Student: The target is a cupin 2 barrel domain protein from Halobacteria. Its sequence is: MNAIAIAEEAAELEEEAKESVESIRTDSFSLEVMRFEPGDEDPMHAHAEEEIYHVDSGAGKINVEGDITPVSSGDVIHLEPGTDHQFLEFEDELVMSVLYAPAKGANQ

The starting binder is a nanobody: EVQLLESGGGEVQPGGSLRLSCAASGFPLSSFELSWYRQAPGKQREWVSTIFVDGDTVYAESVKGRFTISRDNAKNTLYLQMSSLRAEDTAVYYCAALEGDPDDDYYTLYWGQGTLVTVKP

Structure prediction before any mutation:
């Protein structure tokens, strides 16, 4: 069993001044915890993997190929492979988990 | 040393056009993901447009059809062609260049100093 406390992972990210950490990795998928705060910039980027983001706490926006949509705690966002996206306009702190399927980097 | 220098800002009437330039030195623009951002008085800086290394482009919905991002690798210069300008486009415009991979914890965004665009009411 792999069990993580997202709030504890986010606190460690803040303490280490990091934006993300891979918390779970299996043969089929990986999961990262991400943390942003006002002043951070998440550059526009795409991954070869399918992605599911879950917003654990906070609020901000997601830009999906030019379409900017608010996100807040409890939201789930699915992105198909190759979809350009960025998170932006963080209102305070934004904490998320992201599942990559297949595991991030497995198709390399 | 990586440096970005914007120019081309100024005052225009509504419906007018401007072309912004961002001259780069210390690196080839063709190797970097490049973006324009803008910041209106009292507002957070907002994303405007990105051109990727492969030449693909994306735009904020508020500027689609009016703005065109491009680059000239021979002149090492990024451009933003703005047309059909509106009062809400008034802002300081910044170019940005991304070095590295956001997925690796090691990346740097380089910023220009900004150029002011004022669209008269």
């Amino acid at each position: 069993m792999n069990a993580i406390a997202i709030a504890e992972e986010a606190a460690e990210l803040e303490e280490e001044a990091k934006e993300s950490v891979e918390s779970i990795r299996t043969d089929s998928f990986s999961l990262e915890v991400m943390r942003f705060e006002p002043g951070d910039e998440d550059p526009m980027h795409a991954h070869a993997e399918e992605e599911i983001y879950h917003v654990d706490s906070g609020a901000g926006k997601i830009n999906v190929e030019g379409d900017i949509t608010p996100v807040s705690s409890g939201d789930v966002i699915h992105l198909e492979p190759g979809t350009d996206h960025q998170f932006l306009e963080f209102e305070d702190e934004l904490v998320m988990s992201v599942l990559y399927a297949p595991a991030k980097g497995a198709n390399q | 040393e990586v440096q970005l220098l914007e120019s081309g800002g100024g005052e225009v009437q509504p419906g007018g056009s401007l072309r912004l330039s961002c001259a780069a030195s210390g690196f080839p623009l063709s190797s970097f993901e490049l973006s324009w951002y803008r910041q209106a008085p009292g507002k957070q800086r907002e994303w405007v447009s990105t051109i990727f290394v492969d030449g693909d482009t994306v735009y904020a919905e508020s500027v689609k059809g009016r703005f065109t991002i491009s680059r000239d690798n021979a002149k090492n210069t990024l451009y933003l062609q703005m047309s059909s300008l509106r009062a809400e486009d008034t802002a300081v415009y910044y170019c940005a260049a991304l070095e590295g991979d956001p997925d690796d914890d090691y990346y740097t965004l380089y910023w220009g100093q900004g150029t002011l665009v004022t669209v008269k009411p």

Where does it sit?

Tutor: Mostly on loops, around the target's E41 to H47, G66 and D84. Numbering runs sequentially along each chain. All structures and binding outcomes here are computed predictions, not measurements.

Student: What does E33G+T50Y+L98N+L109Y do to the binder?

Tutor: Originally, E33 and T50 graze the target's M44, while L98 and L109 rest on its P43 and E41. Predicted binding is weaker. No reliable pose emerges to explain why, and the start remains the current lead.

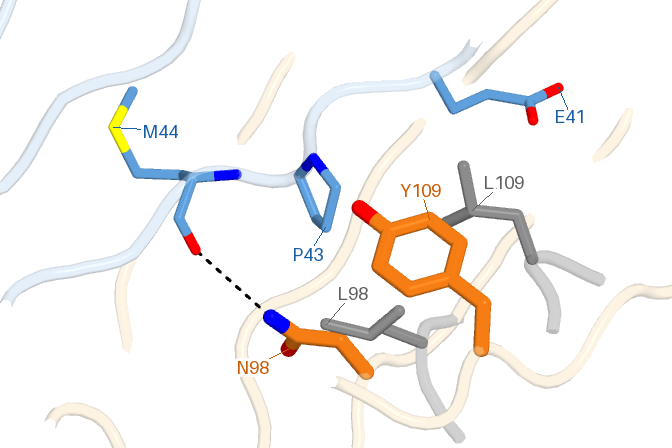
L109Y+L98N near target E41, P43 and M44, with old side chains gray, new ones orange and target residues blue. Here and below, any dashes link polar atoms that lie close in one sampled model; the text goes by what most predictions agree on, which may be fewer bonds.

Student: And F52Y+Y59R+L98I+L109Y?

Tutor: Besides those same two leucines, this replaces F52, which lies against target M44 and D84, and Y59, which skims target G66. It comes out behind, with a placement too uncertain to interpret.

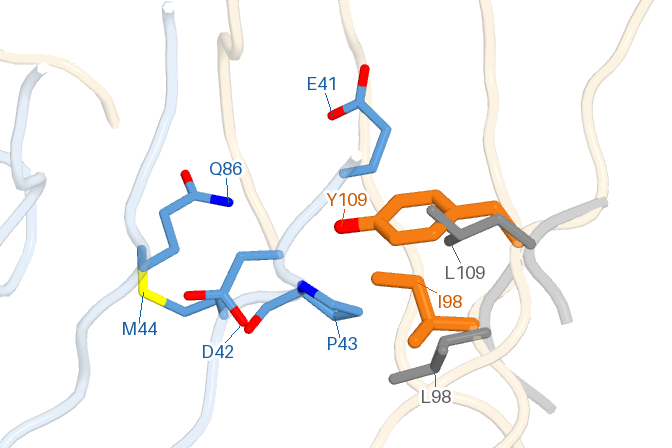
L109Y+L98I, laid onto the earlier pose, near target E41 to M44 and Q86.

Student: What about E33Y+F52A+V58Y?

Tutor: E33 and V58 only brush the target around M44, with F52 covering its M44 and D84. Predicted binding is much stronger, making this the current lead. Both new tyrosines press against target M44 and hydrogen-bond to D84, with Y33 also reaching target H45 and Y58 target E65. Tyrosine plausibly suits this patch by offering a ring to methionine and a hydroxyl to aspartate. The small A52 may make room, though no change is isolated.

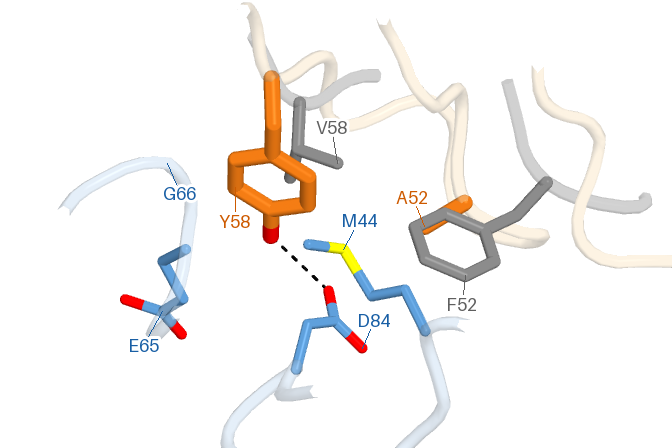
V58Y+F52A beside target M44, E65, G66 and D84.

Student: How does L29I+D56K+E99D+P102D fare?

Tutor: L29 and E99 have no steady contacts, D56 sits near the target's similarly charged D84, and P102 touches its P43 and H45. This step comes out ahead and is carried forward. K56 just reaches target D84, while the other three make no lasting contact. Relief of charge repulsion is a possible reason.

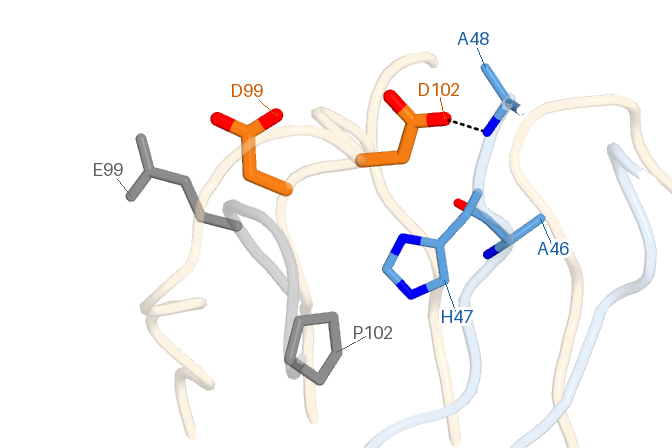
P102D+E99D near target A46, H47 and A48, with the old binder laid onto the new pose.

Student: What happens with Y58N+D103G+Y107W?

Tutor: Y58 spans target M44, E65, G66 and D84, D103 lies by target E49 and Q108, and Y107 meets target H45. Computed binding goes down. N58 still bonds to target D84 but leaves M44, G103 loses contact, and W107 only grazes target H47. The hydrogen bond may be insufficient without the ring's packing.

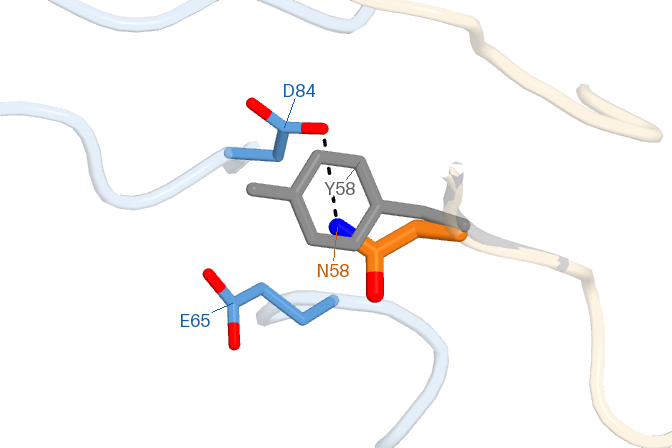
Y58N by target E65 and D84, with the old binder laid onto the new pose.

Student: And Y33V+Y107T?

Tutor: Y33 contacts target M44, H45 and D84, and Y107 shares that histidine. The pair is expected to hurt badly. V33 scarcely reaches target M44 and T107 has no steady partner, so both are probably too short.

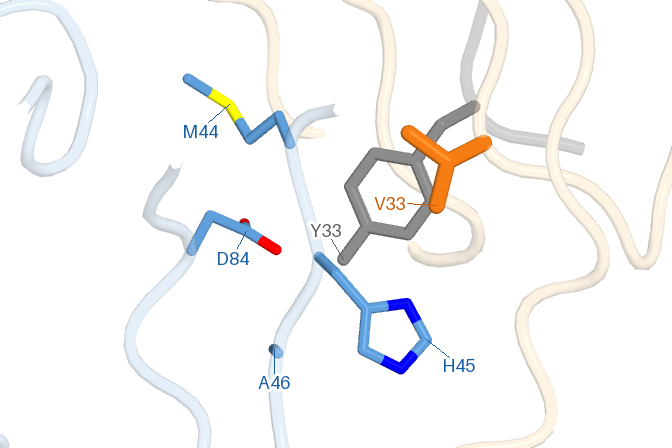
Y33V beside target M44, H45, A46 and D84.

Student: What about Y33I+D103N+D105W?

Tutor: Y33 and D103 start as before, while D105 forms a salt bridge with target K104 but sits near acidic E32. This comes out far behind. N103 bonds to target Q108 and W105 spreads over target S20, D42 and H45, yet I33 keeps only the histidine. The added surface apparently cannot repay the lost tyrosine contacts and salt bridge.

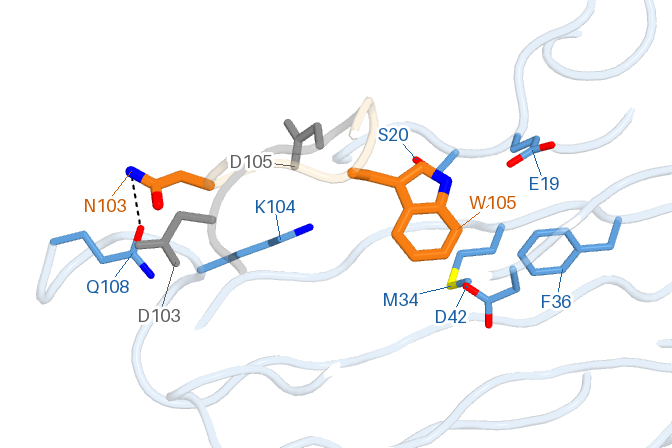
D105W+D103N among target residues including S20, D42, K104 and Q108.

Student: How about A52G+Y58V+Y59N+Y107H?

Tutor: A52 and Y59 touch the target lightly, Y58 broadly, and Y107 at its H45. Predicted binding is much weaker. There is no dependable pose, so losing the Y58 ring is only a suspected cause.

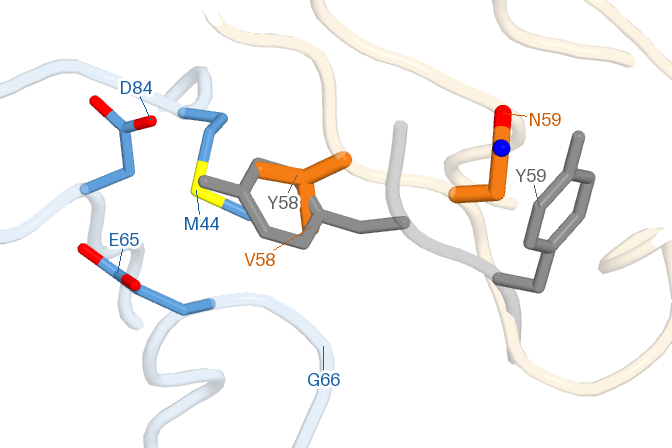
Y58V+Y59N near target M44, E65, G66 and D84.

Student: What does L98F+D103T+D105N do?

Tutor: L98 rests on target P43 and H45, and both aspartates lie near target acids. Computed binding is about unchanged, so the current lead stays. F98 keeps the same partners and T103 still touches target Q108. N105 gives up the bridge to target K104, perhaps offsetting the reduced repulsion.

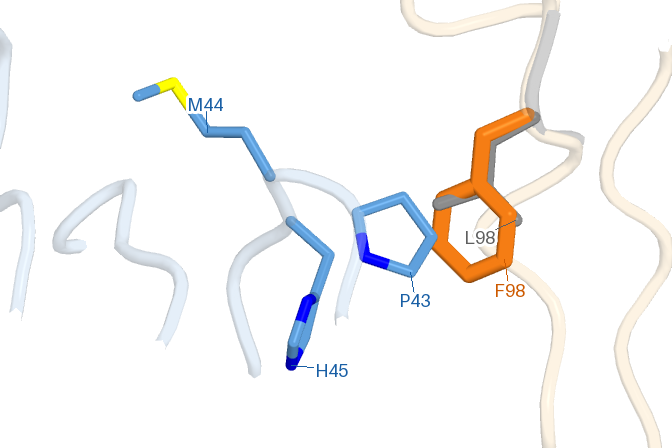
L98F against target P43, M44 and H45.

Student: And A52F+Y58L+L98F?

Tutor: A52 skims target D84, Y58 bonds to it, and L98 covers target P43 and H45. This is expected to be a far weaker binder. F52 settles onto target M44 and D84, L58 keeps only target E65, and the binder's unchanged Y33 loses its hold on that aspartate. A bulky residue at 52 may compete with Y33.

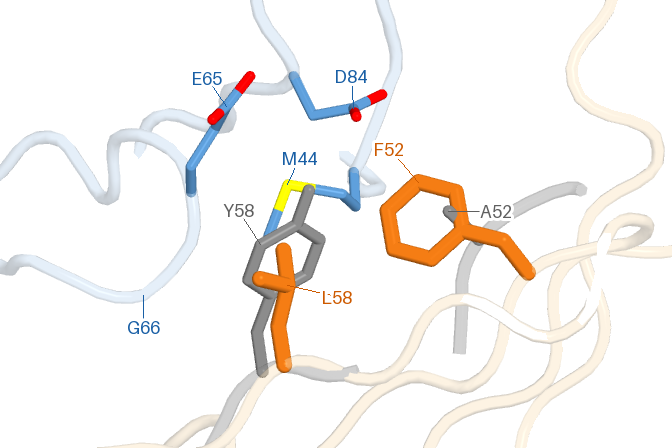
Y58L+A52F beside target M44, E65, G66 and D84.

Student: What about L98N+Y106Q?

Tutor: L98 again starts on target P43 and H45, while Y106 hardly reaches target K18. Computed binding goes up, and this becomes the current lead. N98 stays against target P43 and hydrogen-bonds to the M44 backbone, Q106 has no steady contact, and the binder's Y37 gains a bond to target Q86. An amide can satisfy exposed backbone as leucine cannot, which may explain the gain. L98N also appears in the first step, so any benefit seems to depend on its neighbours.

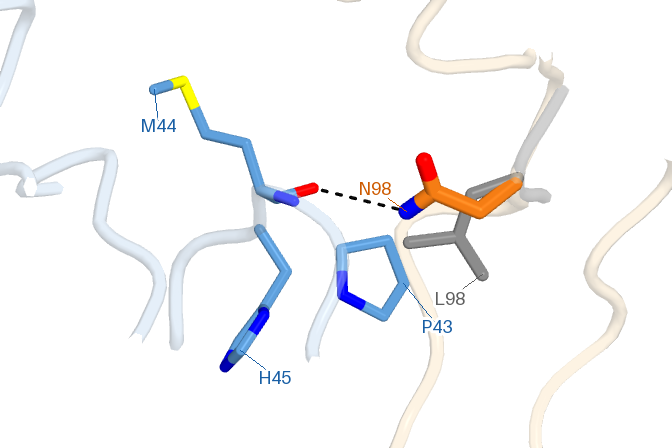
L98N against target P43, M44 and H45.

Student: How does Y33L+N98F+Y107F compare?

Tutor: Y33 now bonds to the target's A46 backbone as well as D84, N98 holds its M44 backbone, and Y107 touches its P43. Predicted binding is far weaker. L33 retains only target M44, although both phenylalanines sit on target P43. These nonpolar side chains cannot replace the hydrogen bonds, which likely matters.

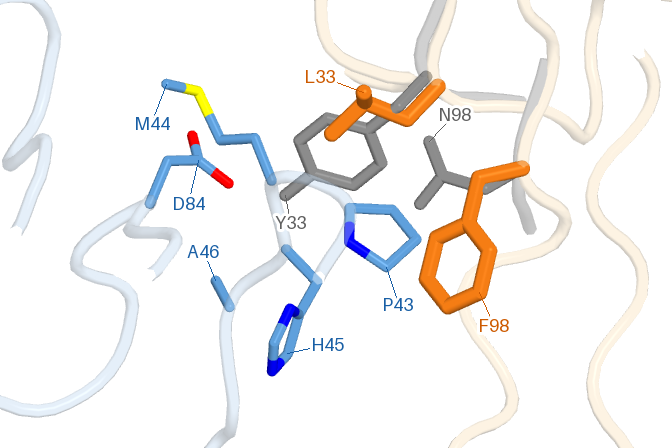
Y33L+N98F near target P43 to A46 and D84.

Student: And D104I+Y107L?

Tutor: The binder's D104 brushes the target's K104, and Y107 leans on target P43. The prediction is roughly level, and neither change is kept. I104 remains peripheral, while L107 contacts target P43 and H45, suggesting that 107 needs no ring.

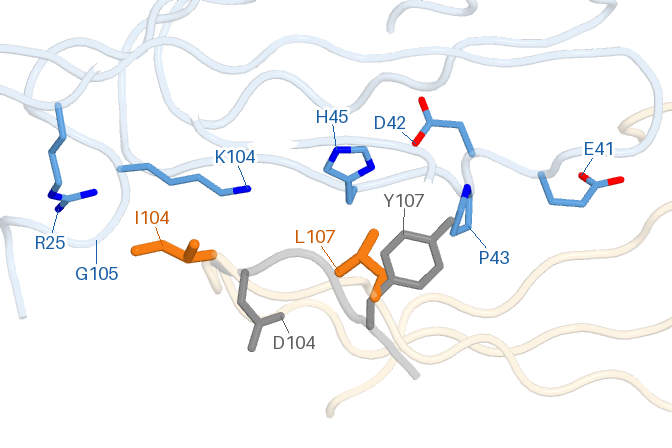
Y107L+D104I among target residues including P43, H45 and K104.

Student: What happens with A52F+Y58R?

Tutor: A52 is just within reach of target D84, while Y58 bonds to it and covers target M44 and E65. Computed binding drops sharply, leaving no trustworthy pose. Arginine might seem suited to those acids, but losing the ring or crowding position 52 could outweigh any attraction.

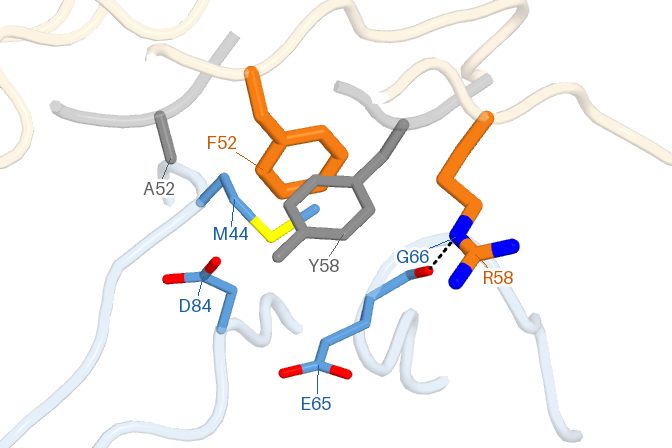
Y58R+A52F near target M44, E65, G66 and D84.

Student: What about Y33R+T50L+Y59F+L109V?

Tutor: Y33 and T50 both contact target M44, Y59 skims target G66, and L109 lies on target E41 and P43. This step comes out far behind. Its pose is unresolved, though the result fits the other Y33 replacements.

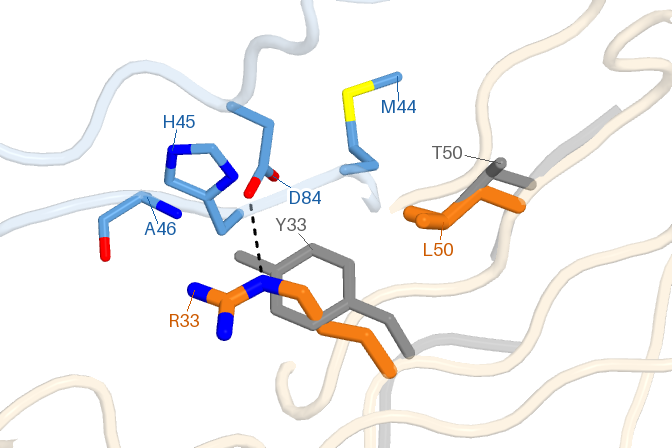
Y33R+T50L beside target M44, H45, A46 and D84.

Student: And A52F+Y58N+N98F+D102P?

Tutor: A52, Y58 and N98 start as described, and in the current lead D102 hydrogen-bonds to target H45, H47 and K104. The combination is expected to hurt greatly. P102 merely touches target H45, and F98 lacks the backbone bond. N58 bonds to target D84, but F52 also lies there and the binder's Y33 again loses that aspartate, supporting the idea of competition.

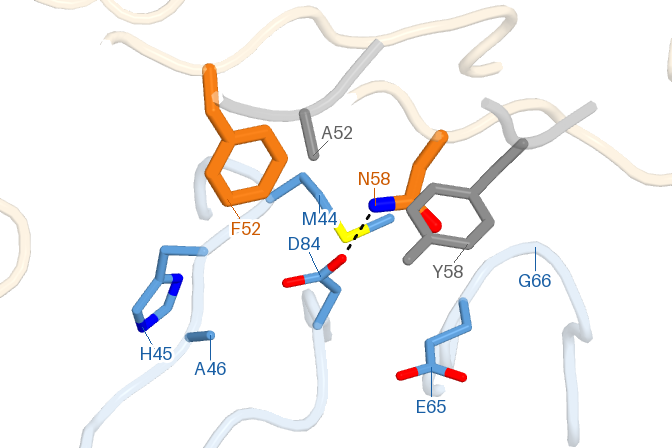
Y58N+A52F near target M44 to A46, E65, G66 and D84.

Student: Which design is best overall?

Tutor: The one carrying L29I+E33Y+F52A+D56K+V58Y+L98N+E99D+P102D+Y106Q, with a confidently modelled interface and much stronger predicted binding than the start. Its sequence is: EVQLLESGGGEVQPGGSLRLSCAASGFPISSFYLSWYRQAPGKQREWVSTIAVDGKTYYAESVKGRFTISRDNAKNTLYLQMSSLRAEDTAVYYCAANDGDDDDDQYTLYWGQGTLVTVKP

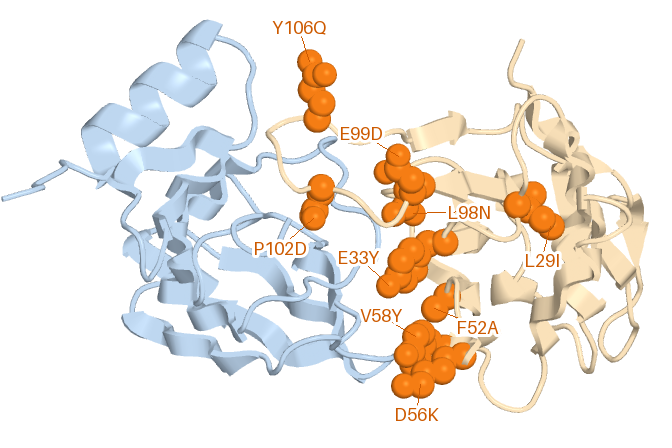
The whole final complex, with the target pale blue, the binder pale orange and side chains that differ from the start as orange spheres.

Student: So what does this target want from a binder?

Tutor: The predictions favor tyrosines at binder positions 33 and 58, each covering target M44 and bonding to D84, with a small residue at 52. They also favor polar partners for the target's loop: N98 for its M44 backbone and, less certainly, D102 for its H45 and H47. Position 107 seems to accept leucine as well as tyrosine against target P43, and L109 rests alongside.

The binder's framework adds contacts that no step varies: R45 and W111 at target E41, W47 across target M44 and its surroundings, and Y37 at target Q86.

Since the changes come in groups, individual roles remain inferences. Still, the predictions argue against replacing either central tyrosine, putting bulk back at 52 and, more tentatively, placing an acid at 56 beside the target's D84.